Designing a minibinder against a DUF3077 protein

The target is a DUF3077 domain-containing protein from Burkholderiaceae.

Target sequence: MSKEILDSDGLPGHDYFLDAVNHIDDAVANNTIAAGAAKGLVYSLVETLGSMVGDPDLPSHLKSGYMGALDLAVELEAKLSKLR

Starting binder: SEKAKRKIIEDLKEIEKLGLELAKVDSPDEKRKLLYRIYAHHIAILALLIFLDIKQLKEIRKETKKVRSKVVDEPRRLLQHIIEIIDDLIKEMS

Every structure and binding outcome here is a prediction from modeled complexes, not a measurement.

The first step changes the binder from R to K at position 77 and L to M at position 89. R77 forms a salt bridge with target E47, and L89 rests on target I33 and A37. Computed binding holds level, so the starting design stays as the baseline. K77 loses the bridge and M89 keeps only A37, suggesting that neither lost contact is essential.

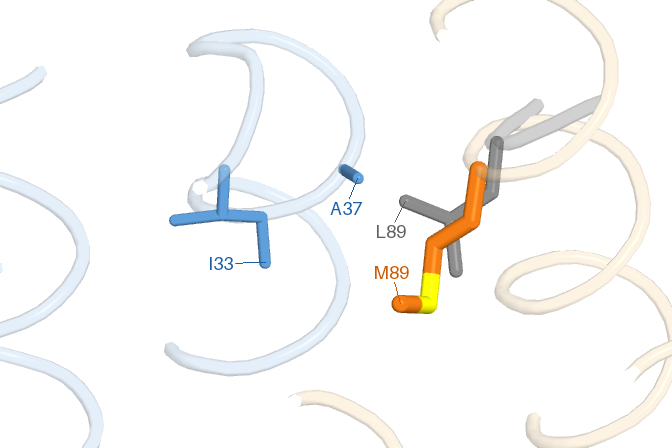
L to M at position 89 near target I33 and A37, with the old side chain gray, the new one orange and target residues blue. Dashes in these pictures mark polar contacts in a single prediction; only those that persist from model to model count as bonds in the text.

Next come Y to R at position 39, A to E at 40 and L to Y at 46, all on the binder's second helix. Y39 touches target T48, S51 and M52; A40 meets target P12, Y16 and F17; L46 lies against target L41, S44 and L45. The variant ranks far lower, and no reliable complex emerges. Charge and bulk probably suit this largely nonpolar surface poorly, though no single mutation can be blamed.

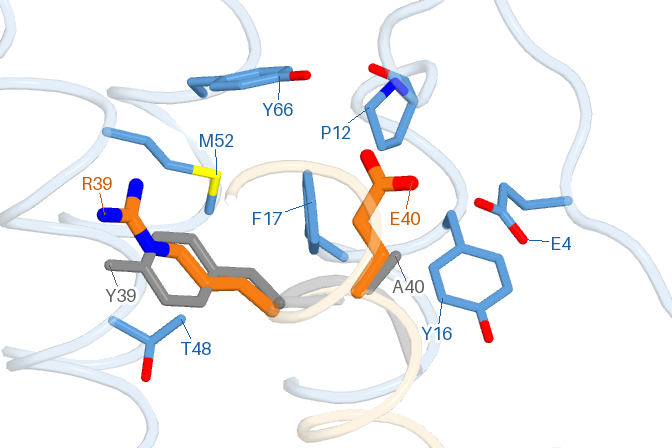
A to E at position 40 and Y to R at 39, overlaid on the baseline pose near target P12, Y16, F17 and M52.

H to D at position 42 replaces a hydrogen-bond partner of target S44. The ranking hardly moves, and the baseline stays. D42 only grazes target T48, so that bond appears dispensable.

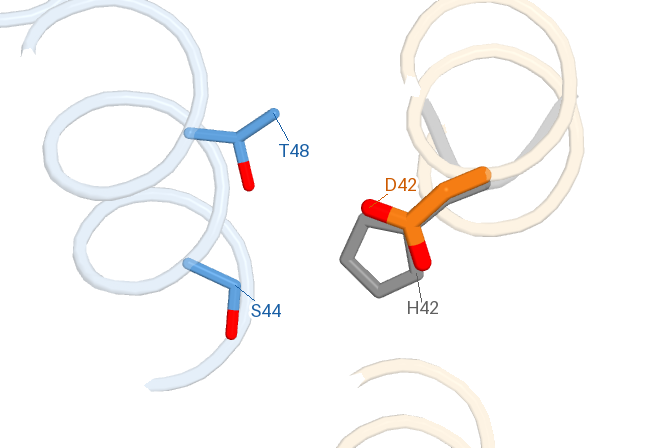
H to D at position 42, with target S44 and T48.

On the fourth helix, H to Q at position 81 alters a residue that just brushes target S44 and E47. Computed binding goes up sharply, making this the baseline. Q81 hydrogen-bonds to both, probably because its flexible amide reaches partners that the ring could not. Binder K7 also picks up target M1.

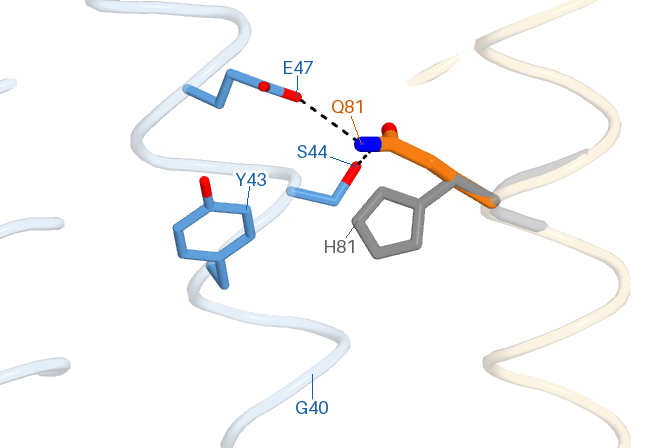
H to Q at position 81, with target S44 and E47.

A to F at position 40 enlarges a side chain sitting among target E4, P12, Y16 and F17. This ranks lower. F40 keeps most of those neighbors, trading target E4 for K3, but the site may be too snug for a ring.

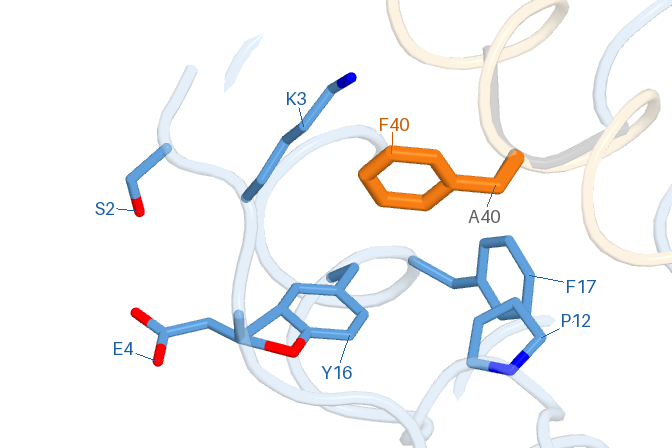
A to F at position 40, with target P12, Y16 and F17.

The next mutation is L to M at position 46, where leucine meets target L41, S44 and L45. Computed binding goes down steeply. M46 loses S44, and binder Y36, Y39 and D88 also shed contacts. Branched leucine may seat the helix better than flexible methionine.

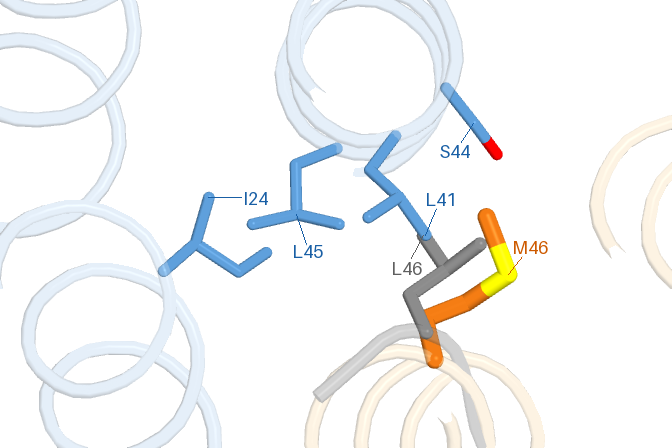
L to M at position 46, with target L41, S44 and L45.

I to A at position 43 comes with L to A at 89. I43 touches target F17, L45, T48 and L49, while L89 touches target A37. The pair ranks higher and becomes the baseline. A43 keeps only F17 and A89 has no stable partner, but binder Y39 now reaches F17 and binder R37 forms a salt bridge with target E4. Less bulk may let the binder settle differently.

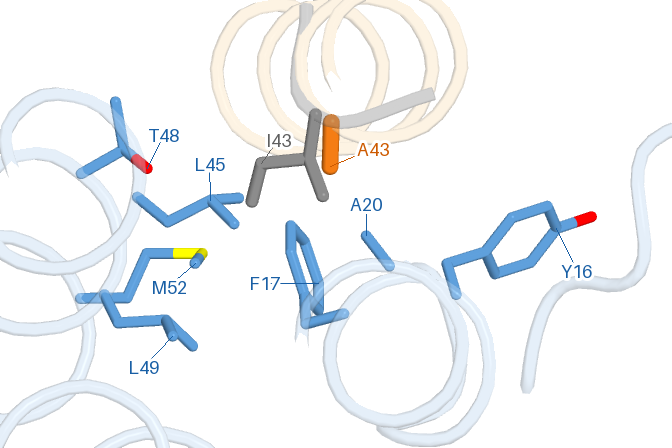
I to A at position 43, with target F17, L45, T48 and L49.

R to E at position 37 reverses the charge of the residue that pairs with target E4 and leans on target L6. Computed binding goes down a long way. E37 merely skims target L6 and P12, and the salt bridge is gone. Repulsion from E4 likely adds to the cost.

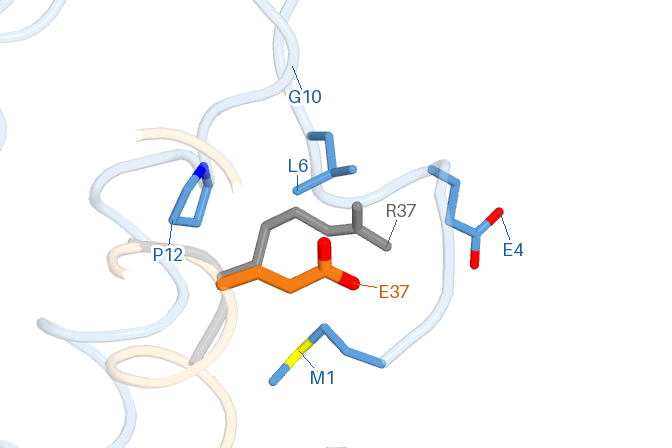
R to E at position 37, with target E4, L6 and P12.

Q to E at position 81 puts an acid in place of the amide bonded to target S44 and E47. The variant ranks about the same, and Q81 stays. E81 keeps the S44 bond but sits near the negative E47; a bond gained between binder H42 and S44 may compensate.

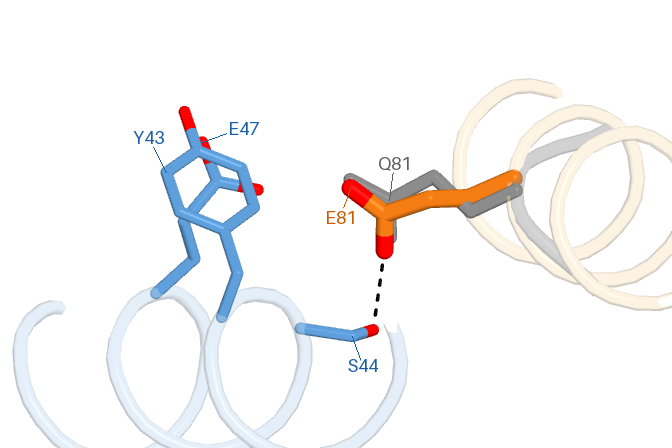
Q to E at position 81, with target Y43, S44 and E47.

The following step combines L to M at position 18, A to E at 43 and E to D at 92. On the target, L18 brushes E4, A43 touches F17 and E92 rests on G36. It ranks much lower. M18 and D92 make little contact, while E43 presses against target F17 and L45 and hydrogen-bonds to T48. Burying that acid is a plausible cost, but the other mutations may contribute.

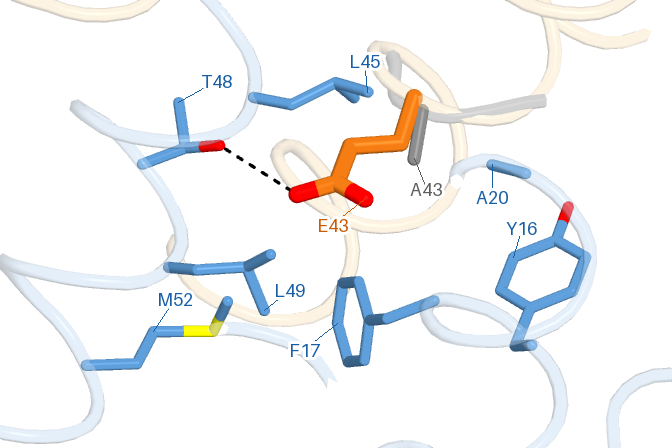
A to E at position 43, with target F17, L45 and T48.

R to E at position 32 is joined by R to H at 37 and L to K at 46. R32 forms salt bridges with target D55 and D57, R37 pairs with target E4, and L46 covers target L41 and L45. Computed binding goes down heavily, with no trustworthy bound arrangement. Disrupted charge pairs and a lysine facing leucines could each be responsible.

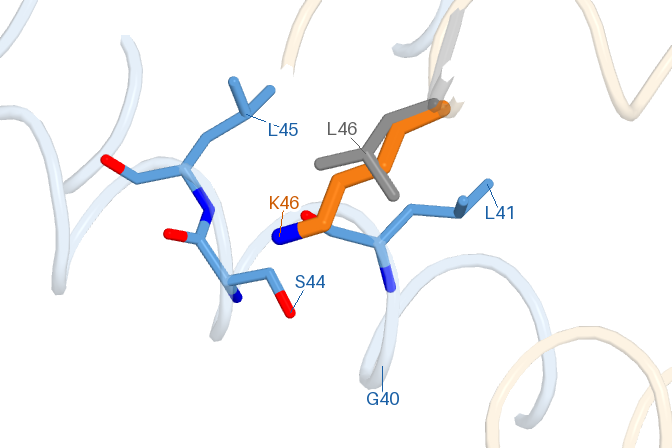
L to K at position 46, overlaid on the baseline pose near target L41, S44 and L45.

On the first helix, L to N at position 18 changes a residue that only grazes target E4. The result ranks far lower. N18 has no lasting target contact, and binder R37 and H41 lose their bonds to E4. Leucine may matter indirectly, by holding these residues in place.

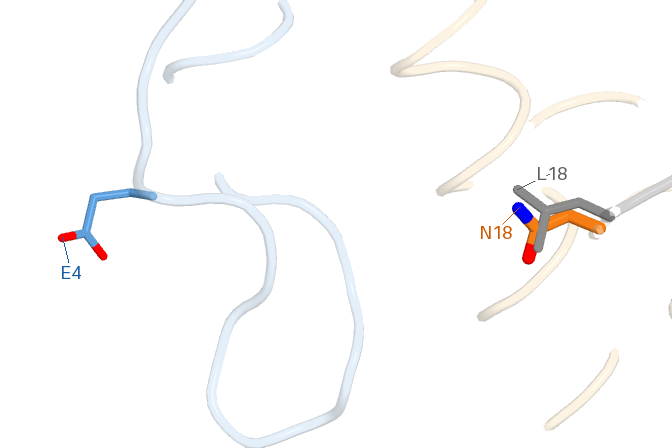
L to N at position 18, with target E4.

L to R at position 18 is then paired with H to T at 42. Both old residues touch the target lightly, L18 at E4 and H42 at S44 and T48. Computed binding goes down sharply, and the binder cannot be placed reliably. Losing L18 is a reasonable suspect given the previous step, though T42 is not tested alone.

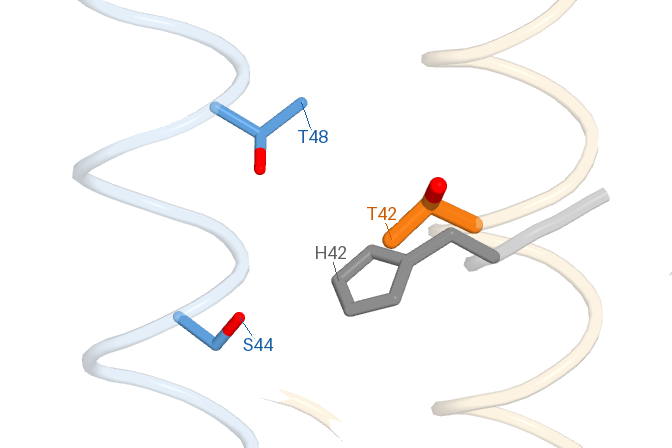
H to T at position 42, with target S44 and T48.

Y to I at position 39 swaps out a ring lying on target F17, T48 and M52. This ranks much lower. I39 touches the same residues, so its contacts do not explain the drop; a broad, flat ring may simply fit better.

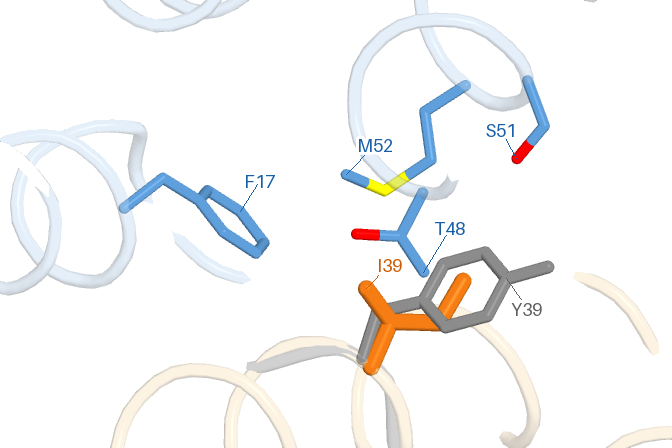
Y to I at position 39, with target F17, T48 and M52.

A to G at position 47 removes a methyl group resting on target A20. Computed binding goes up, and the mutation joins the baseline. The G47 backbone hydrogen-bonds to target H23, and binder I50 gains target H23 and A27. Glycine probably allows a closer approach.

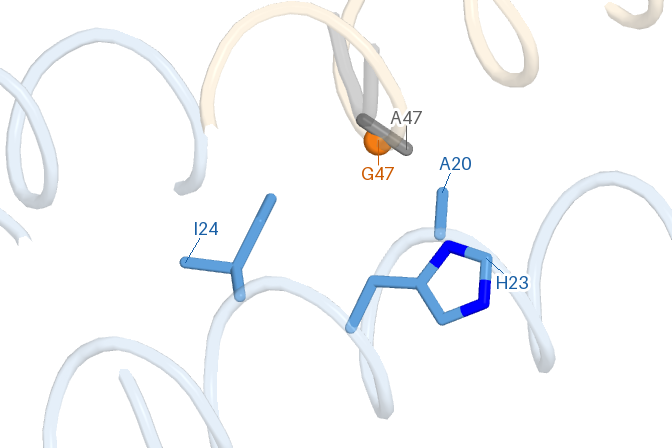
A to G at position 47, with target A20, H23 and I24.

Next are A to V at position 43 and Q to R at 81. A43 touches target F17, and Q81 bonds to target S44 and E47. The pair ranks far lower, even though V43 adds target L45 and T48 and R81 forms a salt bridge with E47. The larger side chains may crowd the interface, or Q81's hydrogen bonds may be missed.

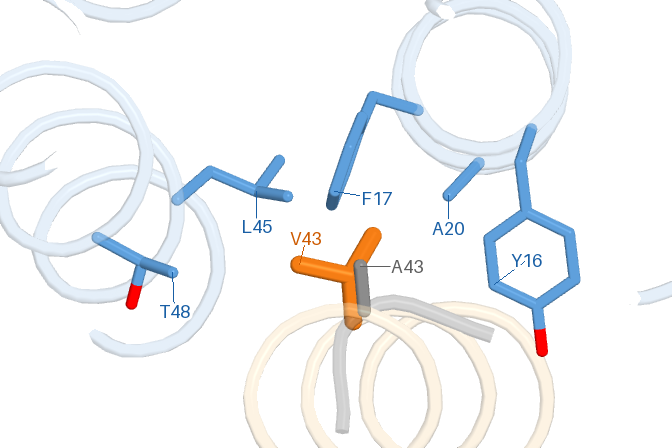
A to V at position 43, with target F17, L45 and T48.

E to M at position 14 comes with A to Q at 44 and D to I at 88. E14 sits near the like-charged target E4, A44 skims target Y16, and D88 has no stable partner. Computed binding goes up, and all three are kept. M14 now lies against E4, Q44 against Y16, and I88 against target G36 and A37. Reduced repulsion and added packing may both help, though their shares are unknown.

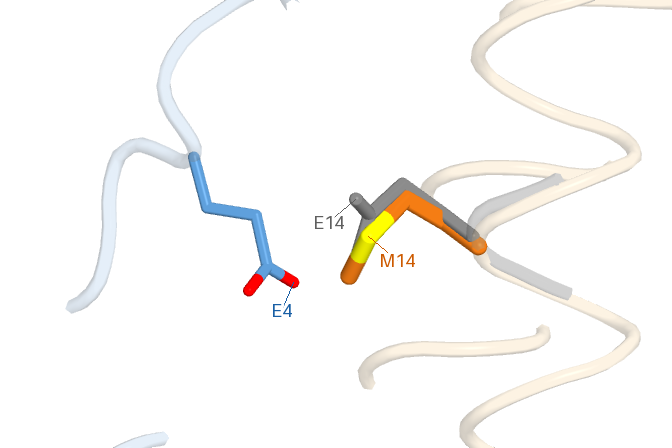
E to M at position 14, with target E4.

This design is the best overall and ranks far higher than the start. It carries M14, A43, Q44, G47, Q81, I88 and A89.

Final binder: SEKAKRKIIEDLKMIEKLGLELAKVDSPDEKRKLLYRIYAHHAQILGLLIFLDIKQLKEIRKETKKVRSKVVDEPRRLLQQIIEIIDIAIKEMS

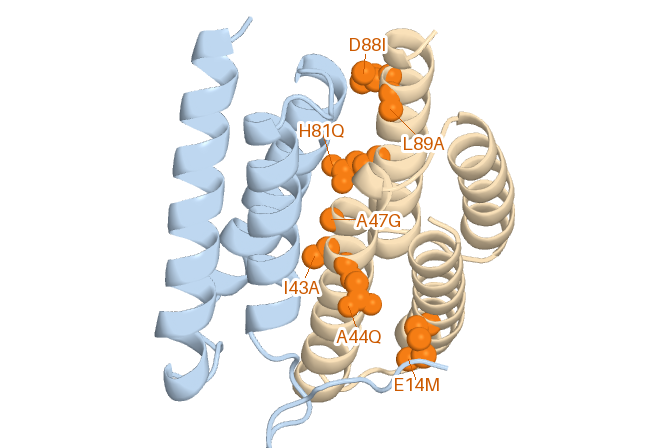
The final complex, with the target pale blue, the binder pale orange and side chains that differ from the start as orange spheres.

The predictions favor a second helix that fits the target closely. That means aromatic Y39 over target F17, T48 and M52, leucine at binder position 46 against target L41 and L45, and small residues at binder positions 40, 47 and probably 43. Binder Y36 also packs broadly, though it is never varied.

Around this core, they favor R37 opposite target E4, a supporting L18, and a side chain at position 81, such as glutamine, that hydrogen-bonds to target S44. Binder R32 pairs with target D55 and D57 but is not tested alone, and M14, Q44 and I88 are favored as a group. The models argue against an acid at position 37, charges in the nonpolar core, and extra bulk where the helices meet, even when it adds contacts.